# Side-chain replacements in a minibinder against a Sphingomonas AraC effector-binding domain

The target was an AraC effector-binding domain-containing protein from an unclassified Sphingomonas, with this sequence: MTPRLVDGAALHLAGIRRRHAPGKMPAESRRQWMDLVALGNLPGQVSQIAYGLHLEAPDAATVDYFTAVEVAGFDGLPDTVERMILPAQRYAMFAHDGHVNDARTLRARIAAEHGGKFGTPDFERFHESFDPISATGRIELWFPLAP

The starting design was a helical minibinder of 94 residues: SQKELEKLKKELKKEIKKLMGEIGDAVKQLFKDLGLFSDEVEDMIDNGILNIEYLFYQIIQDSETVEELTKEFNEYMEELPKKVEELIEKVLNH

In silico complex, binder last:
Amino acid sequence: MTPRLVDGAALHLAGIRRRHAPGKMPAESRRQWMDLVALGNLPGQVSQIAYGLHLEAPDAATVDYFTAVEVAGFDGLPDTVERMILPAQRYAMFAHDGHVNDARTLRARIAAEHGGKFGTPDFERFHESFDPISATGRIELWFPLAP
Amino acid sequence: SQKELEKLKKELKKEIKKLMGEIGDAVKQLFKDLGLFSDEVEDMIDNGILNIEYLFYQIIQDSETVEELTKEFNEYMEELPKKVEELIEKVLNH
Repeated sequence: MTPRLVDGAALHLAGIRRRHAPGKMPAESRRQWMDLVALGNLPGQVSQIAYGLHLEAPDAATVDYFTAVEVAGFDGLPDTVERMILPAQRYAMFAHDGHVNDARTLRARIAAEHGGKFGTPDFERFHESFDPISATGRIELWFPLAP
Repeated sequence: SQKELEKLKKELKKEIKKLMGEIGDAVKQLFKDLGLFSDEVEDMIDNGILNIEYLFYQIIQDSETVEELTKEFNEYMEELPKKVEELIEKVLNH
């Protein structure tokens, strides 16, 4: 699997952050995504691209997951919405076009092949053409390179 | 008014989340009572329930007036028992 090296711009992200046990992550993340959808467009939202971020967790028994959209700034956001800024930085990007379950499998394979040499957070980037009903479309997997 | 529309949308999304959760729990209990419950069955039920819920949210979010929202929401609500029956049959036949 050969990545593309990309320079990512800084991102203002707004959404829903939750912690899961690893074994419950698949089921609980589907609810988390649905709760994000239920918010509708957020104040200042710049696109329909969606982000699923794997945050640095305090231990191996925790998955800290952030489902978000890009906003122009944090003004006017509901109190229930989490906020995060990702810095401008370089990434290894792996493109996938297909079902989200295959993207999940791909993420696991990338982690195994690279032995944790990537930084955090790594994230899924769902293109605007991704269809949540069929659960298919373009999904990019972005892994920070470095520090 | 537009403000009244947005308030109604938020209220309906909250009620749909609650209702779909209750239906999901009932369907899982049905499969437990039949001795057919498993992690795979739970996953199929959860996915089906969330797909129905997603379509409710799309109907709600796409409506531009209170009249349209009321009409479209009620029409989809009338289809809900059939959608749930179809989900149960799909899980049984897997």

The site centred on a target helix bearing R30, R31, M34, D35, V37, A38 and L39, with G40, P132 and I133 in nearby loops. It offered a mixture of charged groups, hydrophobic surface and exposed backbone, which the binder faced with helices 1 and 2. All structures and binding effects described here were computed, and none was measured in an experiment.

## Around target R31 and V37

The E53K mutant underperformed the starting design in silico by a wide margin. In binder helix 2, E53 had formed a salt bridge with target R31 and rested against target M34. With lysine there, no reliable bound arrangement emerged. The replacement put a positive charge where an acid had paired with arginine, so repulsion was a likely contributor. The starting design remained the current lead.

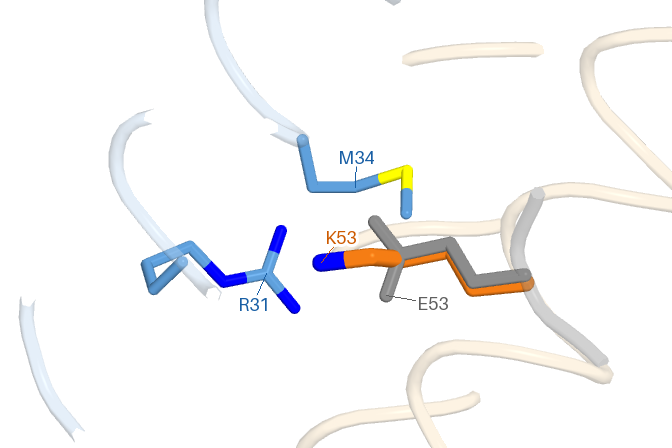
E53K is overlaid on the earlier pose near target R31 and M34, with the old side chain gray, the new one orange and target residues blue. In every panel, a dashed line is a polar contact in that particular model; the description keeps to bonds found in a majority of the models.

K17R and Q61N together raised predicted affinity sharply, and this mutant became the current lead. In binder helix 1, R17 did what lysine had done, forming a salt bridge with target D35 and lying against target R31 despite their like charges. In helix 2, Q61 had only grazed target residues V37 to G40, whereas N61 hydrogen-bonded to the backbone of V37. The shorter amide may have suited that distance, and arginine may have paired better with D35, but neither replacement was tested alone.

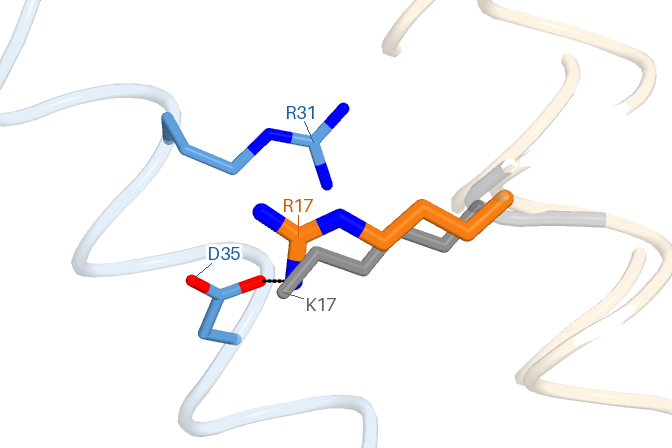
K17R is shown with target R31 and D35.

E78K left predicted binding essentially unchanged and was not kept. Position 78, in binder helix 3, had no persistent contact with the target as either glutamate or lysine, which probably explained why a charge reversal was tolerated.

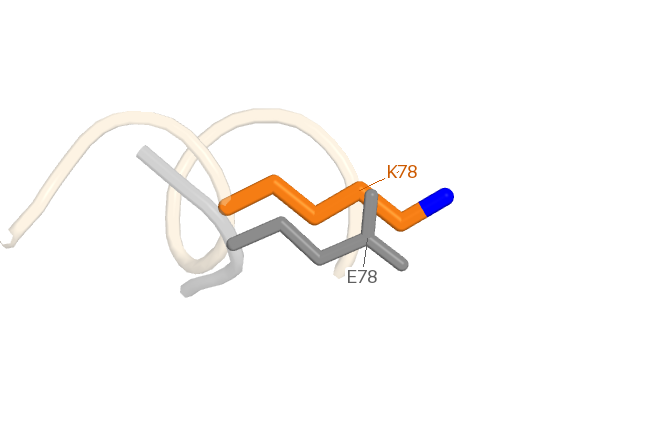
E78K is shown with no target residue near enough to draw.

With E53R, predicted affinity fell steeply. The binder gave up the glutamate that had engaged target R31 and M34, and the complex could no longer be modelled with confidence. Arginine, like lysine, had a long chain that might have covered M34, but it could not serve as a counter-charge to R31. The current lead stayed in place.

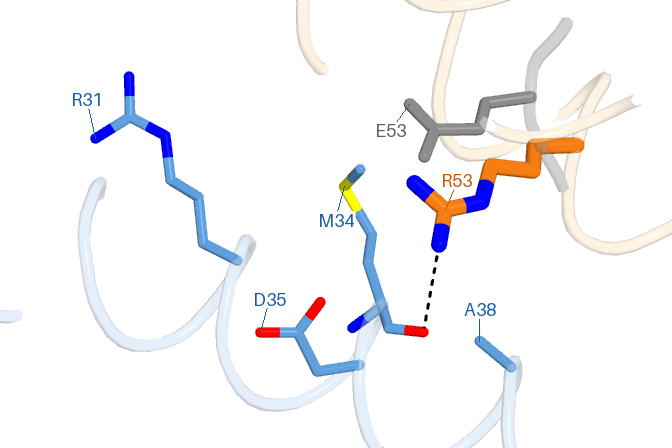
E53R is shown with target R31, M34, D35 and A38.

The mutant combining N47Q and E53H also had greatly reduced predicted binding and was set aside. Binder N47, in helix 2, had lain against target R30 and hydrogen-bonded to it, while E53 had paired with R31. The mutant had no dependable pose from which to read new contacts. Histidine lacks a negative charge, so the result fitted a need for an acid at 53, although the longer amide at 47 could have contributed.

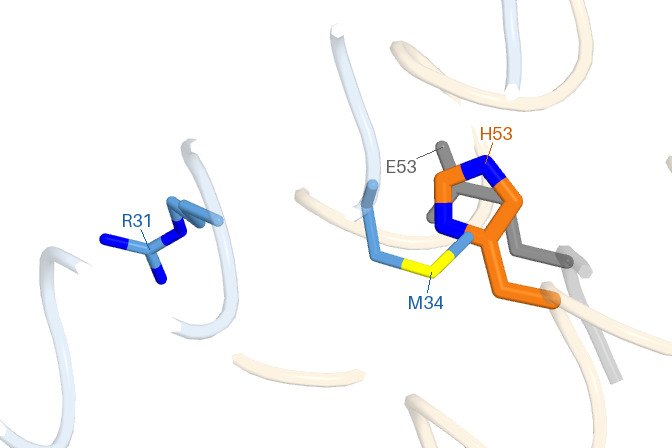
E53H is shown with target R31 and M34.

## The hydrophobic patch and its surroundings

L55I with Y57F weakened the modelled interaction, and the pair was not carried forward. Both positions lay in binder helix 2. L55 had only brushed target I133 in the current lead, and I55 settled against it more fully. F57 covered target M34, V37 and A38 just as tyrosine had. These contacts did not explain the decline. Either the missing hydroxyl or the poorer helix-forming tendency of β-branched isoleucine might have been responsible.

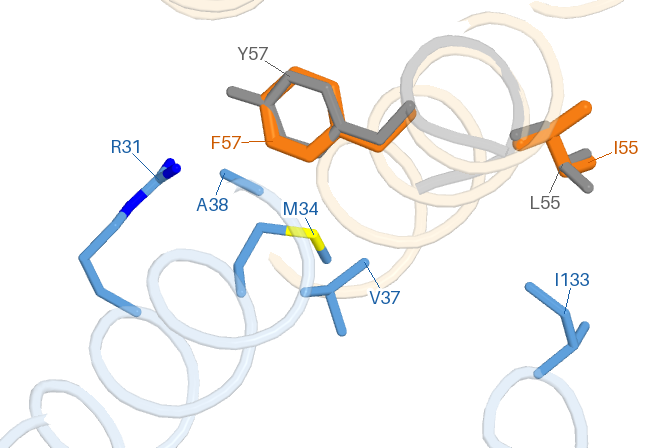
Y57F and L55I are shown with target R31, M34, V37, A38 and I133.

Predicted affinity decreased substantially with R17Y, so the current lead kept its arginine. The binder's tyrosine still lay against target R31 and removed the like-charge pairing with it, but the salt bridge to target D35 was gone. Since lysine and arginine had both made that bridge, the inference was that pairing with D35 outweighed any repulsion from R31.

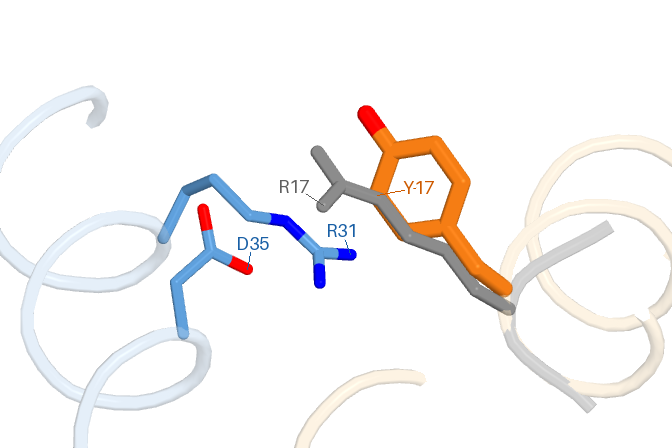
R17Y is shown with target R31 and D35.

M77K performed about as well as the current lead in silico and was not adopted. Neither side chain at this position in binder helix 3 engaged the target consistently, so exchanging a hydrophobic residue for a charged one had no evident bearing on the interface.

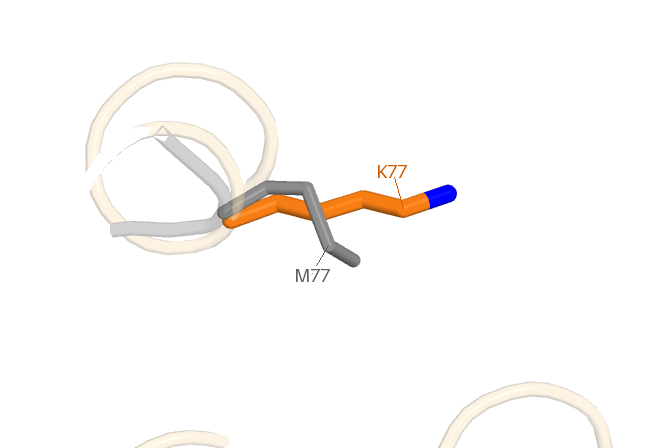
M77K is shown with no target residue in drawing range.

For Q29K with N51T, predicted binding was reduced, and the current lead stood. Position 29 in binder helix 1 had no lasting target contact before or after. In helix 2, N51 had rested against target I133, which T51 scarcely reached. Threonine branches close to the backbone and may have filled that space less well, though an effect of the added charge at 29 could not be excluded.

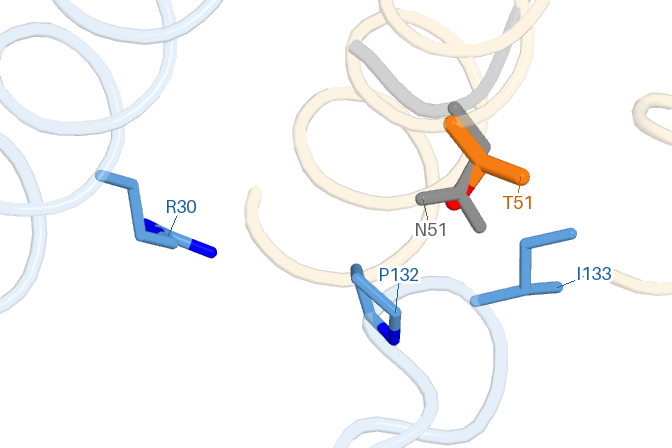
N51T is shown with target R30, P132 and I133.

## Binder helix 1 and the target residues facing it

M20P improved predicted binding and became the current lead, joining R17 and N61. M20, in binder helix 1, had made no regular contact with the target, and proline came only into glancing contact with target R31. So little contact did not account for the gain. Proline usually disturbs a helix, and it may have adjusted the backbone near binder R17, but that remained conjecture.

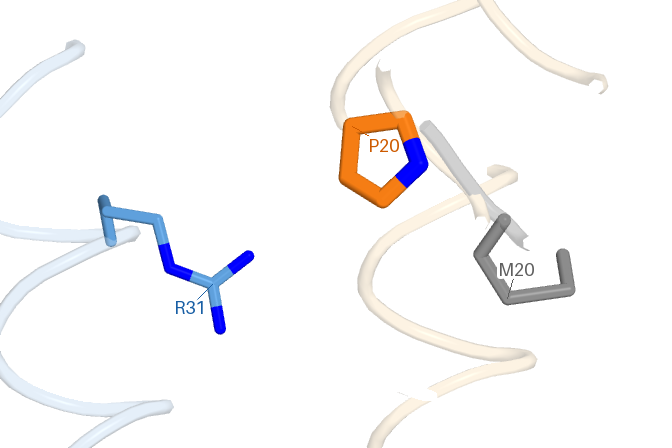
M20P is shown near target R31, with the old binder overlaid on the new pose.

The D25K and E78K mutant underperformed in silico and was dropped. Neither position, in binder helices 1 and 3 respectively, held a contact with the target before or after replacement. E78K alone had been neutral in the previous lead, which pointed tentatively to D25K or to the combination. Two acid-to-lysine changes made the binder more positive, which might have been unfavorable near target R30 and R31.

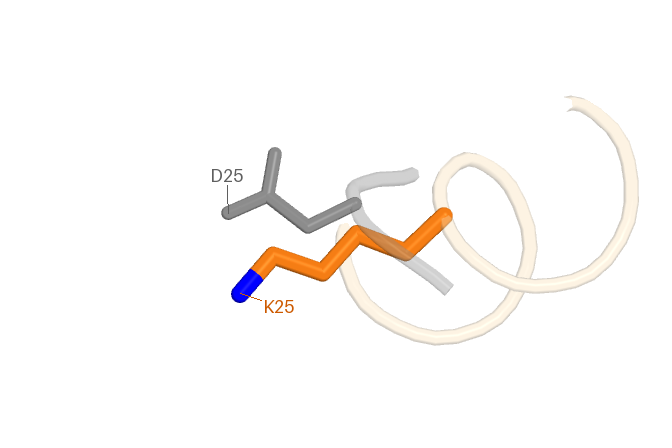
D25K is shown with no target residue close enough to appear.

Under K13M the modelled interaction became much weaker, and lysine was retained. K13, in binder helix 1, had lain against target A38 and donated a hydrogen bond to its backbone. Methionine preserved the nonpolar contact but had no side-chain donor. Elsewhere, binder R17 stopped resting against target R31, and binder D43 lost its salt bridge to target R30. The hydrogen bond therefore seemed to help position the binder across the whole site.

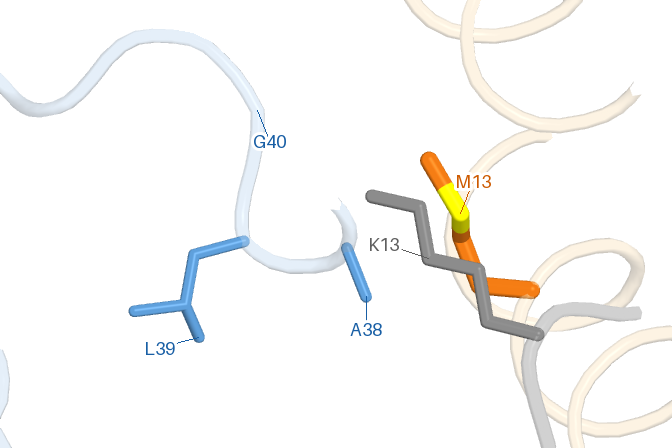
K13M is shown with target A38, L39 and G40.

K13R together with Y54W brought a large fall in predicted affinity and was not kept. R13 lost the backbone hydrogen bond and only skimmed target A38, L39 and G40. In binder helix 2, W54 retained the tyrosine's contacts with target M34, V37, P132 and I133 and also reached target W33. Binder N51 gained a hydrogen bond to target R30, but binder R17 lost its contacts with target R31 and D35.

The bulkier side chains may have shifted the binder, gaining contact along helix 2 at the expense of helix 1. Their effects could not be separated, although the missing bond to A38 echoed K13M.

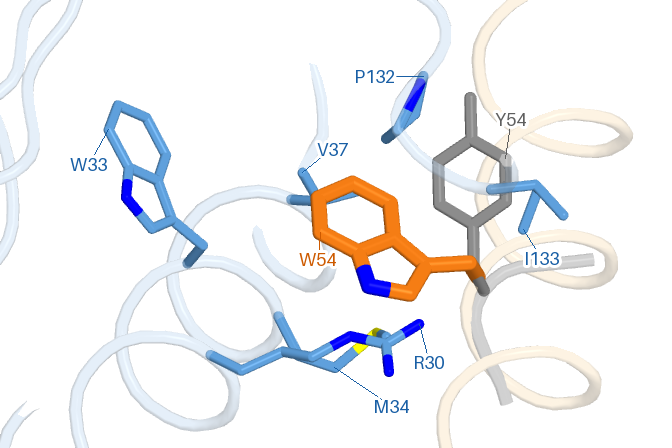
Y54W is shown with target R30, W33, M34, V37, P132 and I133.

K18S with D25K reduced predicted binding greatly, leaving the current lead as it was. Both positions in binder helix 1 lacked sustained target contacts in either form, yet the nearby binder R17 no longer lay against target R31. Serine favors helices less than lysine does and might have loosened this segment. D25K had now appeared in two mutants with weaker predicted binding, but never alone, so the cause stayed uncertain.

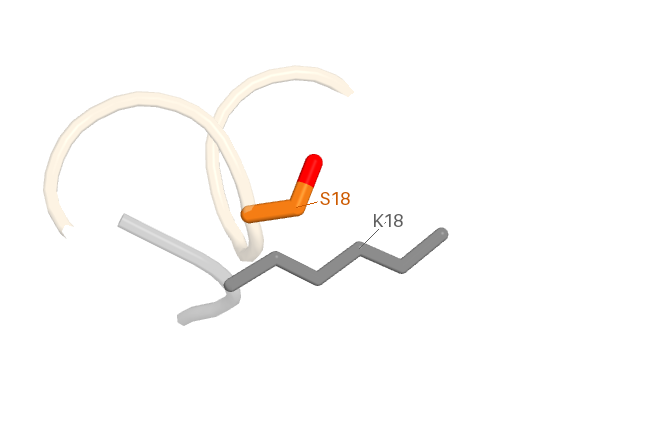
K18S is shown with no target residue near enough to include.

## The binder's ends and the middle of helix 2

Predicted affinity held about level with E6K and L92K, and neither was carried forward. The positions lay near the binder's ends, in helices 1 and 3, and neither the old nor the new side chains engaged the target. This mutant also added positive charge, so overall charge alone was an incomplete explanation for the D25K mutants.

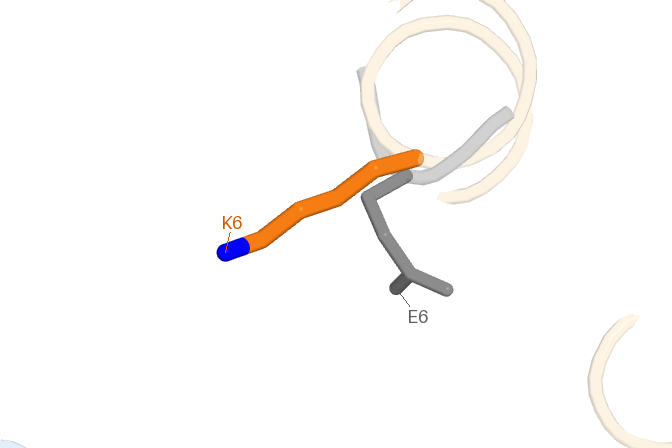
E6K is shown without target residues, none being close enough to draw.

Y54Q with Q58L decreased predicted affinity sharply and was not adopted. In binder helix 2, Y54 had spanned target M34, V37, P132 and I133, while Q58 had made only marginal contact with V37. No trustworthy pose was obtained for the mutant. A smaller, polar glutamine probably could not cover the hydrophobic surface between the target's helix and loop as the ring had, though Q58L may have shared in the loss.

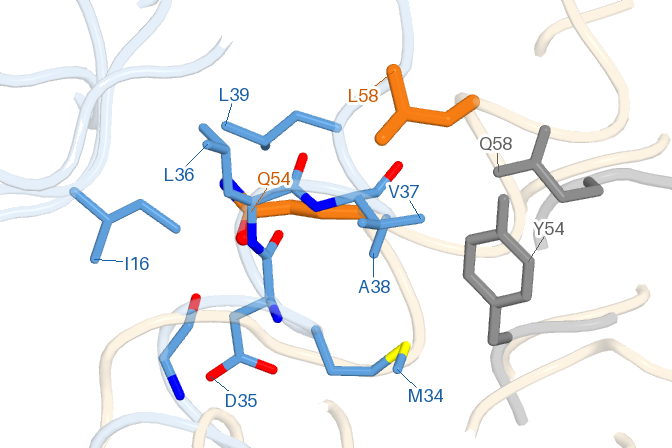
Y54Q and Q58L are overlaid on the earlier pose with target I16, Q32, M34, D35, L36, V37, A38 and L39.

## What the predictions favored at this site

The best design overall carried K17R, M20P and Q61N. It far outperformed the starting design in silico, and its interface was modelled with confidence.

Its sequence was: SQKELEKLKKELKKEIRKLPGEIGDAVKQLFKDLGLFSDEVEDMIDNGILNIEYLFYQIINDSETVEELTKEFNEYMEELPKKVEELIEKVLNH

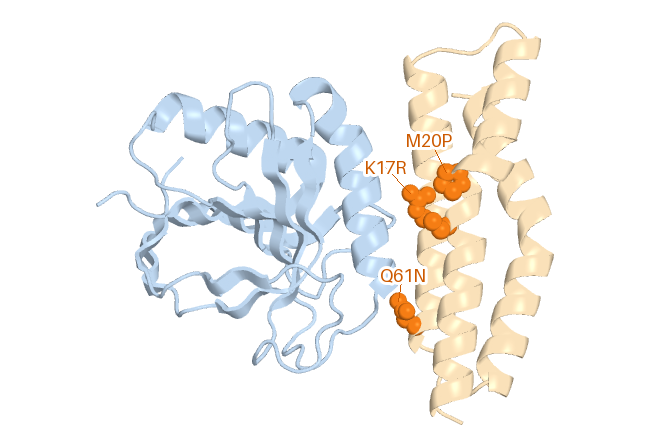
The final complex is shown with the target pale blue, the binder pale orange and the side chains that differ from the start as orange spheres.

The predictions favored a binder that answered the target's charges individually. An acid at binder position 53 paired with target R31, and a basic residue at 17, arginine in the best design, paired with target D35. Binder D43 and N47 engaged target R30, although neither was varied alone. Toward the end of the target helix, the favored design made hydrogen bonds to the backbone, from binder K13 to A38 and from binder N61 to V37.

The hydrophobic surface of target M34, V37, A38, P132 and I133 was covered by binder L50, N51, Y54, L55 and Y57. The predictions favored keeping both tyrosines and their neighbors, with the caveat that every replacement there came paired with another. Proline was preferred to methionine at binder position 20 for reasons the contacts left open, while replacements at 6, 77, 78 and 92 made little difference in otherwise unaltered leads.

The clearest changes to avoid, by these predictions, were a positive charge at binder position 53, loss of the charge at 17 and loss of the lysine's hydrogen bond at 13. Mutants containing D25K or altering Y54 were also disfavored, even when a larger ring reached more of the target.